# Reading a Nanobody Interface, One Step at a Time

The target is the integron gene cassette protein, from Bacteria.

Target sequence: MTSAEWVEHAYPLQQVVVRLQGTRHSDREAIIDQLETVLARLRAGDVKGSSHDDDFGYSFTVVDASPGPSFFDSPAGQE

Starting nanobody, numbered sequentially like the target: DVQLVESGGGLVQPGGSLRLSCAASESLSNFRVMAWYRQGPGEQRELVAVIQASGHTYYADSVKGRFTISRDNAKNMVYLLMSNLRPEDTAVYYCNRGYYDPWGQGTQVTVSS

Here is the predicted structure of the unmutated complex.
Amino acid sequence: MTSAEWVEHAYPLQQVVVRLQGTRHSDREAIIDQLETVLARLRAGDVKGSSHDDDFGYSFTVVDASPGPSFFDSPAGQE
Amino acid sequence: DVQLVESGGGLVQPGGSLRLSCAASESLSNFRVMAWYRQGPGEQRELVAVIQASGHTYYADSVKGRFTISRDNAKNMVYLLMSNLRPEDTAVYYCNRGYYDPWGQGTQVTVSS
């Protein structure tokens, strides 16, 4: 549970979500290589993006001031 | 340590073409992702293009459709073919494996009439 005191101190949050995908035929290293492209784009200041060839690809989003929920909050019925 | 040497820059007229080269001191099979950056006077380095070992590429919107990144692992070379060049493409161009120190000296591209 996130206390009001912690929220006042630490929110809004900065959140980055990255999704990498390949097919069952993709080499794991090739799927991971996409992360380097995402990293280069993030460092260049992109706050969202995607690229794919069929089901091999990536997407990412940046929210600089998220009111939550934290990725690590326990939603009802989880844990 | 890996050394990357950029070459192929020069003075070119608007609408012209150049091919930049990046020679690696080690096998490119060890560097699965390579990129080109550029830096104009008084500006921060900006990402231009990325190529993965798989051949998948990314291009900044400002160069998409005009620039082509490629790699030749047998020659340990990465290339940037630039066409339909504009004055705004004037910069020092660098290759790198991501955004890691140290950077090479780069190669100057100047687009002017």
């Amino acid at each position: 549970m996130t206390s009001a005191e912690w929220v006042e101190h630490a929110y809004p949050l900065q959140q980055v979500v990255v999704r990498l995908q390949g097919t069952r035929h993709s080499d794991r290293e090739a799927i991971i290589d996409q992360l380097e492209t995402v990293l280069a784009r993030l460092r260049a200041g992109d706050v969202k993006g995607s690229s794919h060839d069929d089901d091999f690809g990536y997407s990412f989003t940046v929210v600089d001031a998220s009111p939550g929920p934290s990725f690590f909050d326990s939603p009802a019925g989880q844990e | 340590d890996v050394q990357l040497v950029e070459s192929g820059g020069g003075l070119v007229q608007p609408g012209g073409s150049l091919r930049l080269s990046c020679a690696a001191s080690e096998s490119l099979s060890n560097f699965r992702v390579m990129a080109w950056y550029r830096q104009g006077p008084g500006e921060q380095r900006e990402l231009v293009a990325v190529i993965q070992a798989s051949g998948h590429t990314y291009y900044a919107d400002s160069v998409k459709g005009r620039f082509t990144i490629s790699r030749d692992n047998a020659k340990n070379m990465v290339y940037l073919l630039m066409s339909n060049l504009r004055p705004e493409d004037t910069a020092v161009y660098y290759c790198n494996r991501g955004y890691y120190d140290p950077w090479g000296q780069g190669t100057q591209v100047t687009v002017s009439s």

Nobody measured binding here; the structures and the effects described all come out of a structure prediction model.

## Step 1: CDR1 and CDR2

Problem: Is R32Y/Q52R/Y58R a favourable change for binding the target?

Solution: No, it is predicted to be strongly unfavourable, and the parent stays as it is. In the parent, the binder's Arg32 forms a salt bridge with the target's Asp33 and also rests on Glu29. Gln52 hydrogen-bonds to Thr37, and Tyr58 lies against Thr37 and Arg41. With the swaps, the model cannot place the binder confidently. One likely factor is charge: Tyr32 cannot replace the salt bridge, and Arg58 brings a positive charge towards the target's Arg41.

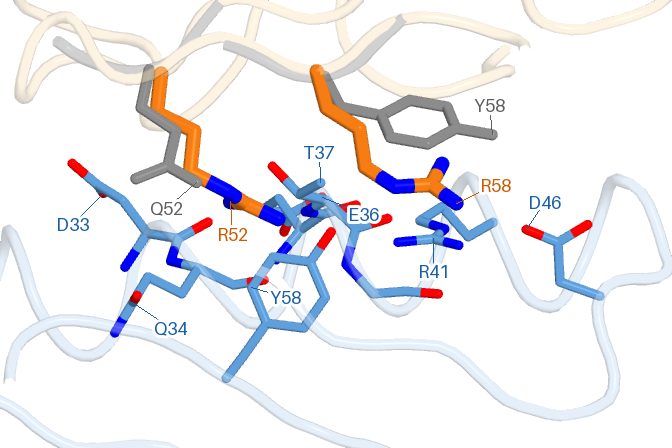
Q52R and Y58R laid onto the earlier design's pose, near target residues Asp33, Gln34, Thr37 and Arg41; old side chains are gray, new ones orange and the target's residues blue. Here and below, any dashes link polar atoms that lie close in one sampled model; the text follows the consensus of the predictions, so the two can differ.

## Step 2: CDR1, CDR2 and CDR3

Problem: In the computational model, does R32L/Q52A/Y58L/Y100F tighten or loosen the complex with the target?

Solution: It loosens the complex by a large margin, according to the prediction, so the parent is kept. Arg32, Gln52 and Tyr58 have the contacts described in step 1, while Tyr100 only grazes the target's Glu36 and Arg43. None of the four replacements is placed with confidence. Leu32 and Ala52 are nonpolar, so the salt bridge to Asp33 and the side-chain hydrogen bond to Thr37 are probably missed.

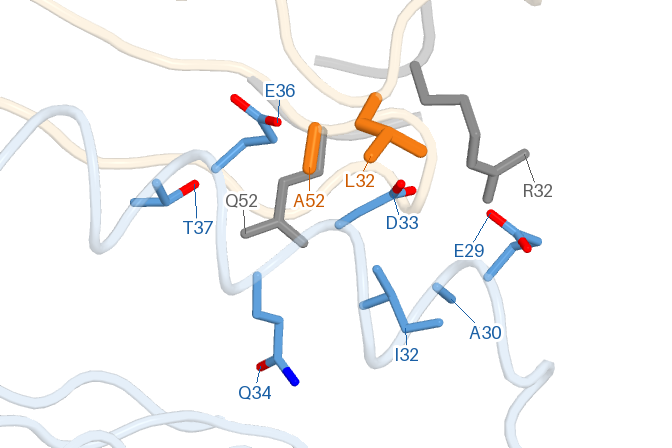
R32L and Q52A laid onto the earlier design's pose, near target residues Glu29, Asp33, Gln34 and Thr37.

## Step 3: CDR2 and CDR3

Problem: Could Y58E/Y99E give the binder a tighter hold on the target?

Solution: No, a much looser hold is predicted, and the parent is unchanged. Tyr58 packs against the target's Thr37 and Arg41, and Tyr99 lightly touches Arg43. Two glutamates might seem well suited to those arginines, yet the model finds no reliable arrangement for them. Opposite charge alone evidently does not rescue the pair; the loss of Tyr58's aromatic ring may matter more.

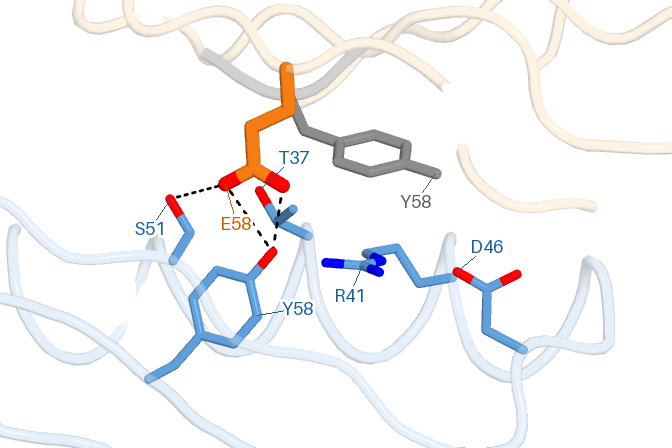
Y58E, near target residues Thr37, Arg41, Asp46 and Tyr58.

## Step 4: CDR1, CDR2 and CDR3

Problem: Does R32I/Q52R/Y99H/Y100W make this binder a better binder?

Solution: No, a far worse one by prediction, so the parent carries on without these swaps. The contacts at stake are Arg32's salt bridge to the target's Asp33, Gln52's hydrogen bond to Thr37, and the light touches of Tyr99 and Tyr100 around Arg43. The modelled pose becomes unreliable throughout. Ile32 has no charge to offer Asp33, a plausible part of the problem, though the four swaps cannot be separated.

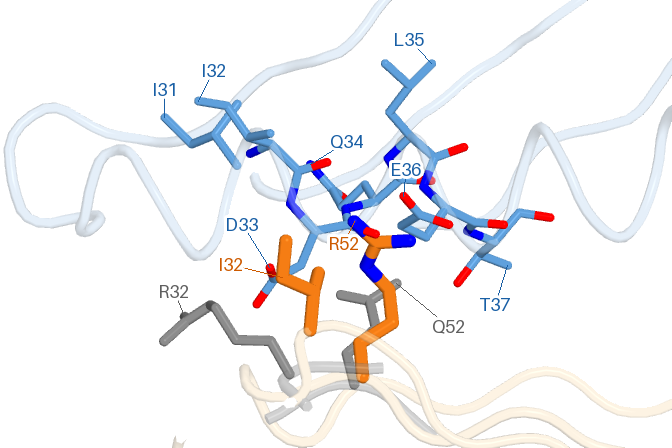
R32I and Q52R laid onto the earlier design's pose, near target residues Asp33, Gln34, Glu36 and Thr37.

## Step 5: CDR2 and CDR3

Problem: Is Q52E/S54N/G98V/Y99N a favourable change for binding the target?

Solution: Yes, it is predicted to be favourable, and all four swaps pass into the new parent. Glu52 keeps the hydrogen bond to the target's Thr37 and the contact with Gln34, but gives up Asp33. Asn54 now brushes Ala30 and Phe56, where Ser54 had no lasting contact. Val98 packs on Ala40, which Gly98 did not, while Asn99 touches Arg43 as lightly as Tyr99 did. Tyr58 loses Thr37. The new nonpolar contact between Val98 and Ala40 may help, but no single swap can claim the gain.

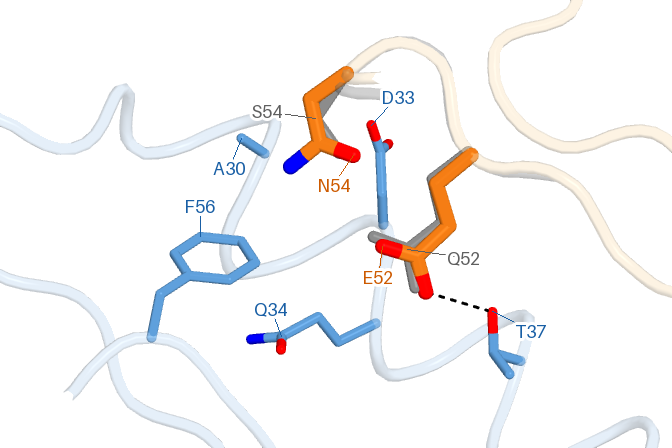
Q52E and S54N, near target residues Ala30, Asp33, Gln34, Thr37 and Phe56.

## Step 6: CDR1 and CDR2

Problem: In the computational model, does R32M/N54S/H56P tighten or loosen the complex with the target?

Solution: It loosens it greatly in the prediction, and the parent remains. Arg32 still pairs with the target's Asp33, Asn54 brushes Ala30 and Phe56, and His56 rests on Phe56. After the swaps, none of these contacts can be modelled with confidence. Met32 is uncharged, so losing the pairing with Asp33 is a reasonable suspect.

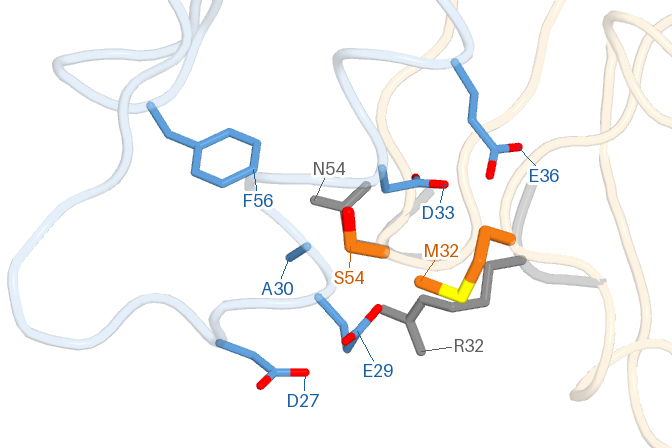
R32M and N54S, near target residues Asp27, Glu29, Ala30, Asp33 and Phe56.

## Step 7: CDR2 and CDR3

Problem: Could E52D/N99L give the binder a tighter hold on the target?

Solution: No, the predicted hold is looser, and neither swap is kept. Asp52 has no lasting contact, whereas Glu52 reached the target's Gln34 and Thr37. Leu99 does pack on Leu39 and Arg43, more than Asn99 managed, but Arg32 loses Glu29. Aspartate carries the same charge as glutamate on a shorter side chain, so reach is probably what position 52 lacks here.

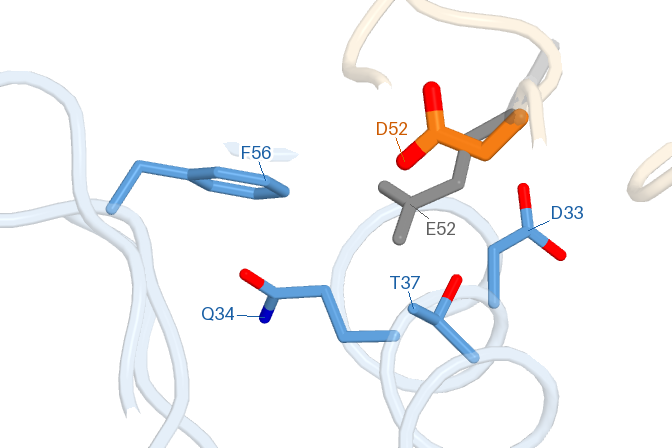
E52D, near target residues Asp33, Gln34, Thr37 and Phe56.

## Step 8: CDR1 and CDR2

Problem: Does M34L/H56R make this binder a better binder?

Solution: Yes, a better one by prediction, and both swaps join the parent. Residue 34 has no lasting contact with the target before or after. Arg56 keeps His56's packing on the target's Phe56 and adds a salt bridge with Asp53 and hydrogen bonds to Gln34 and Ser51. Val98 also gains Leu39. The positive charge of Arg56 suits Asp53, which may explain much of the gain, though M34L was not tested apart.

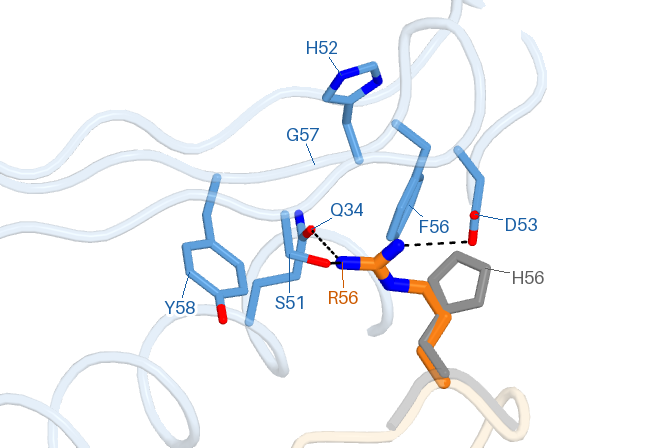
H56R, near target residues Gln34, Ser51, Asp53 and Phe56.

## Step 9: CDR2 and CDR3

Problem: Is R56G/V98L/N99H a favourable change for binding the target?

Solution: No, the prediction is strongly unfavourable, and the parent stands. Arg56 has its salt bridge with the target's Asp53 and its hydrogen bonds, Val98 packs on Glu36, Leu39 and Ala40, and Asn99 lightly touches Arg43. The model is unsure of all three replacements. Gly56 has no side chain with which to hold Asp53, a likely contributor.

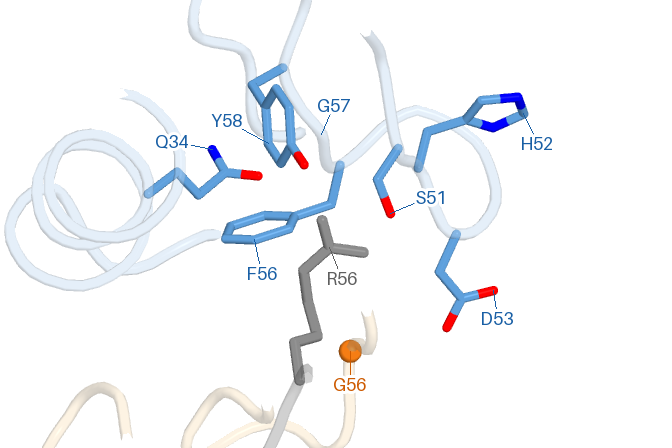
R56G, near target residues Gln34, Ser51, Asp53 and Phe56.

## Step 10: CDR2

Problem: In the computational model, does V50F/R56Q/Y58K tighten or loosen the complex with the target?

Solution: It is predicted to loosen it severely, so the parent is retained. Val50 packs on the target's Thr37, Arg56 grips Asp53, and Tyr58 now packs on Arg41 alone. The swapped residues have no dependable placement. Gln56 is polar but uncharged, so it cannot renew the salt bridge, and Lys58 sets like charge near Arg41; either could contribute.

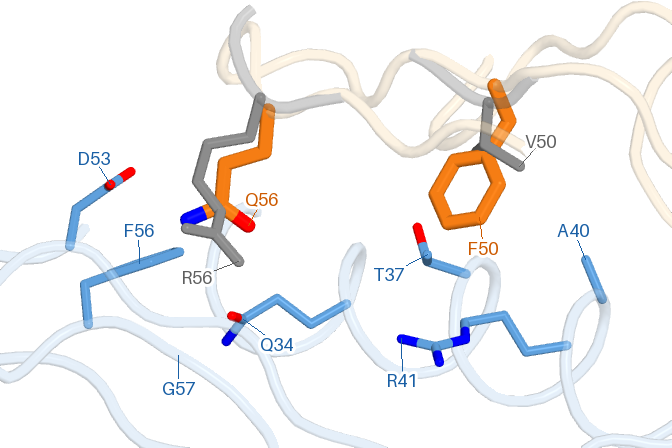
V50F and R56Q laid onto the earlier design's pose, near target residues Thr37, Ala40, Asp53 and Phe56.

## Step 11: CDR1 and CDR2

Problem: Could R32P/V50I give the binder a tighter hold on the target?

Solution: No, a looser one is predicted, and the parent holds its place. Pro32 still packs on the target's Asp33 but loses the salt bridge and Glu29. Ile50 packs on Thr37 just as Val50 did. Elsewhere, the binder's Tyr58 gains a hydrogen bond to Asp46 and Asn99 one to Arg43, while Val33 loses Asp33, Glu52 loses Gln34 and Arg56 loses its hydrogen bond to Ser51. The missing charge at position 32 probably outweighs the gains.

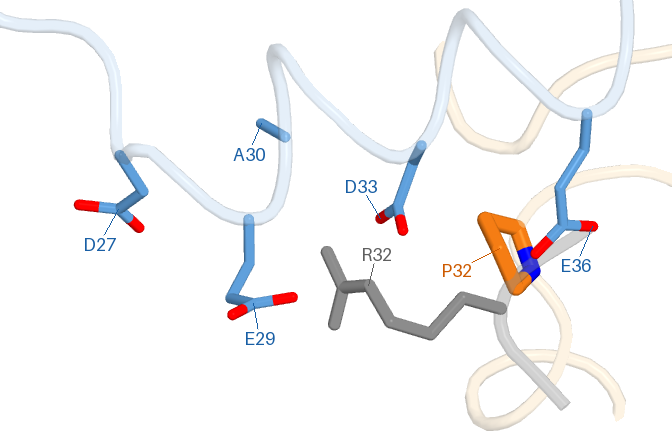
R32P, near target residues Asp27, Glu29, Asp33 and Glu36.

## Step 12: CDR2 and CDR3

Problem: Does N54Q/Y58A/V98I make this binder a better binder?

Solution: No, a worse one is predicted, and none of the swaps is adopted. Gln54 brushes the target's Ala30 and Phe56 exactly as Asn54 did. Ala58 makes only slight contact with Thr37, Arg41 and the target's own Tyr58, where the binder's Tyr58 had packed on Arg41. Ile98 keeps Glu36 and Ala40 but misses Leu39. Alanine's small size may account for the thinner contact at position 58.

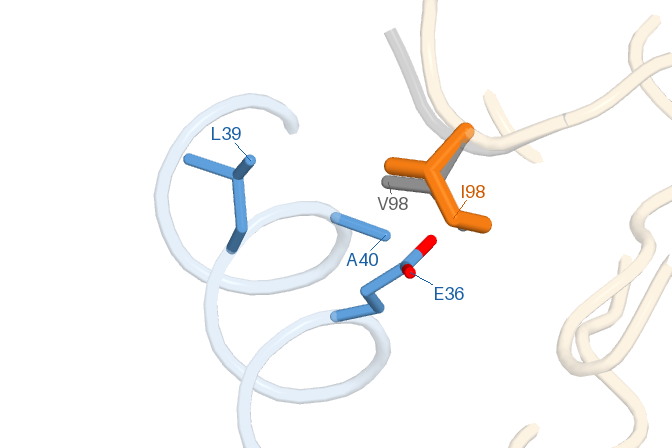
V98I, near target residues Glu36, Leu39 and Ala40.

## Step 13: CDR1, CDR2 and CDR3

Problem: Is R32K/Y58W/V98F/N99D a favourable change for binding the target?

Solution: No, it is strongly unfavourable in the prediction, and the parent is untouched. The swaps replace Arg32 at the target's Asp33, Tyr58 at Arg41, Val98 at Glu36, Leu39 and Ala40, and Asn99 beside Arg43. No trustworthy pose emerges. Lys32 keeps the positive charge and Trp58 keeps an aromatic ring, so those features are not sufficient here. The larger Trp58 and Phe98 may fit poorly.

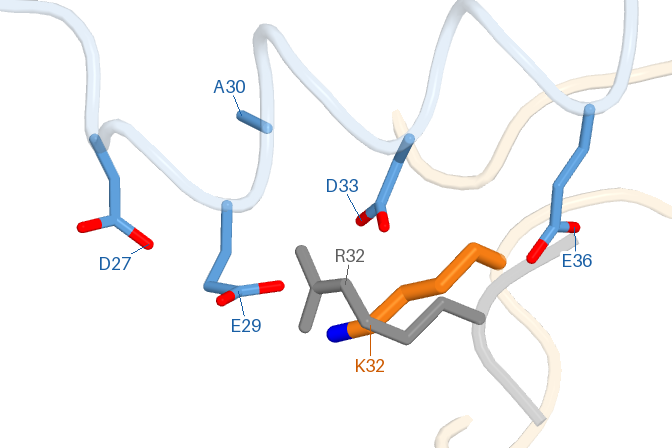
R32K, near target residues Asp27, Glu29, Asp33 and Glu36.

## Step 14: CDR2

Problem: In the computational model, does R56S/Y58N tighten or loosen the complex with the target?

Solution: It loosens the predicted complex by a wide margin, and the parent stays. Arg56 had bonded to the target's Asp53, Gln34 and Ser51 and packed on Phe56; Tyr58 had packed on Arg41. Neither replacement settles reliably. Both are smaller, and Ser56 is uncharged, so lost reach and lost charge are likely causes.

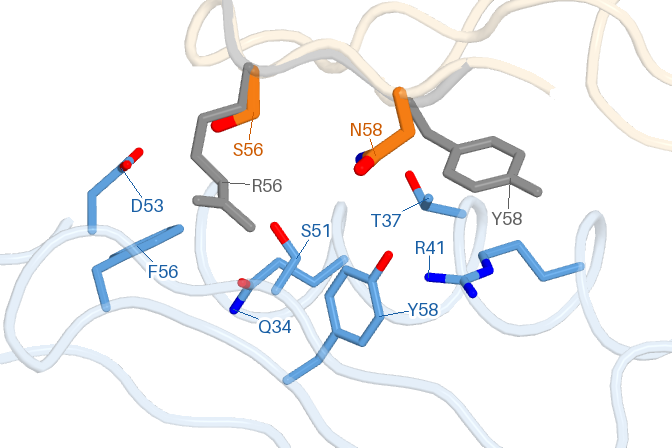
R56S and Y58N laid onto the earlier design's pose, near target residues Gln34, Arg41, Asp53 and Phe56.

## Step 15: CDR1 and CDR3

Problem: Could N30R/Y100S/D101G give the binder a tighter hold on the target?

Solution: Yes, a tighter hold is predicted, and all three swaps enter the parent. None of these positions has a lasting contact with the target before or after. The changes appear elsewhere: Tyr58 regains Thr37, and Asn99 hydrogen-bonds to Glu36, including its backbone. Against that, Leu47 loses Ala44, and Val98 loses Leu39 and Ala40. The contacts do not show how the swaps bring this about, nor which one matters.

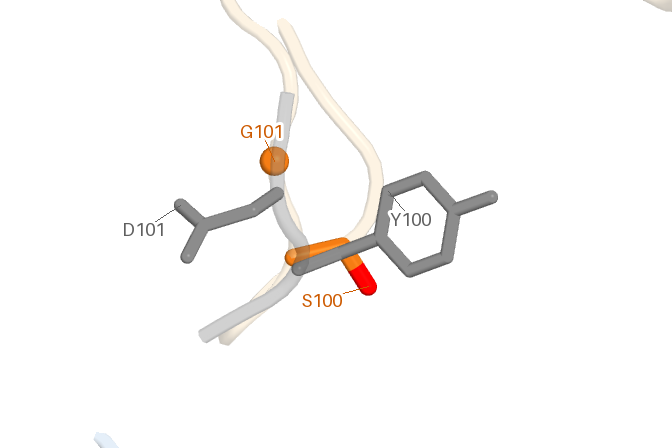
Y100S and D101G, with no target residue close enough to be drawn.

## Step 16: CDR1 and CDR2

Problem: Does R32K/R56H/Y58E make this binder a better binder?

Solution: No, a far worse one by prediction, and the parent is kept. Here Arg32 bridges both Asp27 and Asp33 of the target, Arg56 bridges Asp53, and Tyr58 packs on Thr37 and Arg41. The model gives no firm position to the three replacements. Glu58 lacks the aromatic ring that Tyr58 lays against the target, which may be part of the cost.

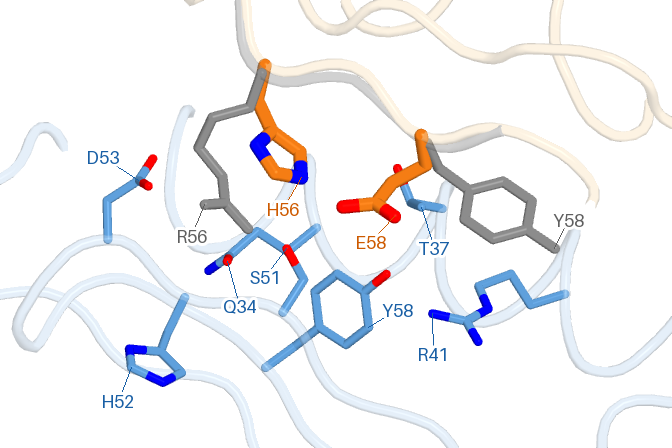
R56H and Y58E laid onto the earlier design's pose, near target residues Gln34, Thr37, Arg41 and Asp53.

## Step 17: CDR2

Problem: Is R56L/Y58R a favourable change for binding the target?

Solution: No, a strongly unfavourable change is predicted, and the parent persists. The pair removes Arg56 from the target's Asp53, Gln34, Ser51 and Phe56, and Tyr58 from Thr37 and Arg41. Confidence in the pose is lost. An arginine is still present, but two positions along, so the positive charge probably needs to be at 56, facing Asp53, and not at 58, facing Arg41.

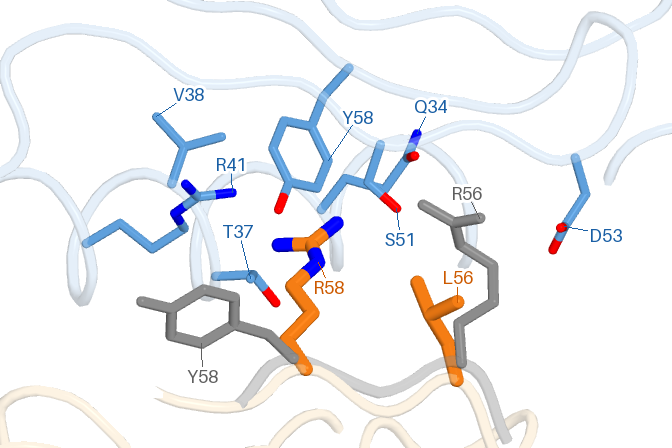
R56L and Y58R laid onto the earlier design's pose, near target residues Gln34, Thr37, Arg41 and Asp53.

## Step 18: CDR2

Problem: In the computational model, does E52Q/R56N tighten or loosen the complex with the target?

Solution: It loosens the modelled complex, and the parent is not replaced. Gln52 keeps the hydrogen bond to the target's Thr37 but trades Gln34 for Asp33. Asn56 merely skims Phe56, with the salt bridge and hydrogen bonds gone. Arg32 loses Asp27, and Val50 and Tyr58 both lose Thr37, although Tyr58 gains a hydrogen bond to Asp46 and Val98 regains Ala40. Asn56's lack of charge is the likeliest single weakness.

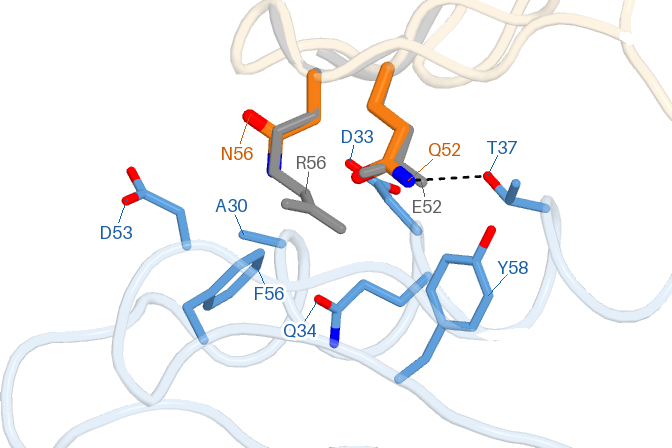
R56N and E52Q, near target residues Asp33, Gln34, Thr37, Asp53 and Phe56.

## Step 19: CDR2

Problem: Could V50L/E52K/N54H/R56S give the binder a tighter hold on the target?

Solution: No, a far looser hold is predicted, and the parent survives intact. The swaps put at risk Val50's packing on the target's Thr37, Glu52's contacts with Gln34 and Thr37, Asn54's light touch, and Arg56's bond to Asp53. No confident placement replaces them. Ser56 cannot supply the charge that Asp53 is paired with, which fits the result without ruling out the other three.

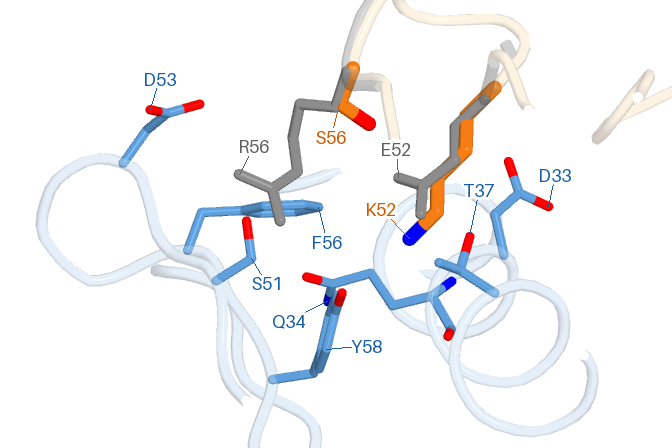
E52K and R56S laid onto the earlier design's pose, near target residues Gln34, Thr37, Asp53 and Phe56.

## The best design

The best design is the parent from step 15, predicted to be far better than the start. It carries N30R, M34L, Q52E, S54N, H56R, G98V, Y99N, Y100S and D101G.

Final sequence: DVQLVESGGGLVQPGGSLRLSCAASESLSRFRVLAWYRQGPGEQRELVAVIEANGRTYYADSVKGRFTISRDNAKNMVYLLMSNLRPEDTAVYYCNRVNSGPWGQGTQVTVSS

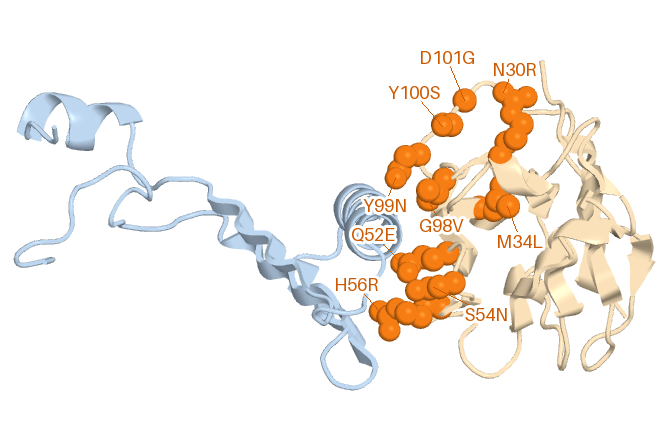
The whole final complex, with the target pale blue, the binder pale orange and the side chains that differ from the start shown as orange spheres.

## What this target wants from a binder

The predictions favour positive charge at two separate places. Arg32 faces the target's Asp27 and Asp33, and Arg56 faces Asp53. Every replacement tried at either position in these parents does worse, except arginine for the original His56. Lysine at 32 fails too, though only alongside other swaps.

Between them, position 58 favours tyrosine against Thr37 and Arg41; charged, small and nonpolar substitutes, and even tryptophan, all lose in combination. Position 52 favours glutamate, long enough to reach Gln34 and Thr37. Position 50 suits a compact nonpolar residue: valine stays, and isoleucine keeps its contact, though in a losing pair. Val33 and Leu47, never varied, add packing on Asp33, Glu36 and Ala40.

In CDR3, Val98 packs on Glu36, and the larger nonpolar residues tried there bring no gain. Asn99 hydrogen-bonds to Glu36 and to the backbone of Glu36 and Ala40, so a small polar side chain looks suitable.

The designs to avoid are those that strip the charge from 32 or 56, or place a positive charge at 58 near Arg41. Because nearly every swap came with others, these are leanings of the model, not isolated effects. Step 15 adds a caution: swaps at positions that never touch the target can still change the prediction.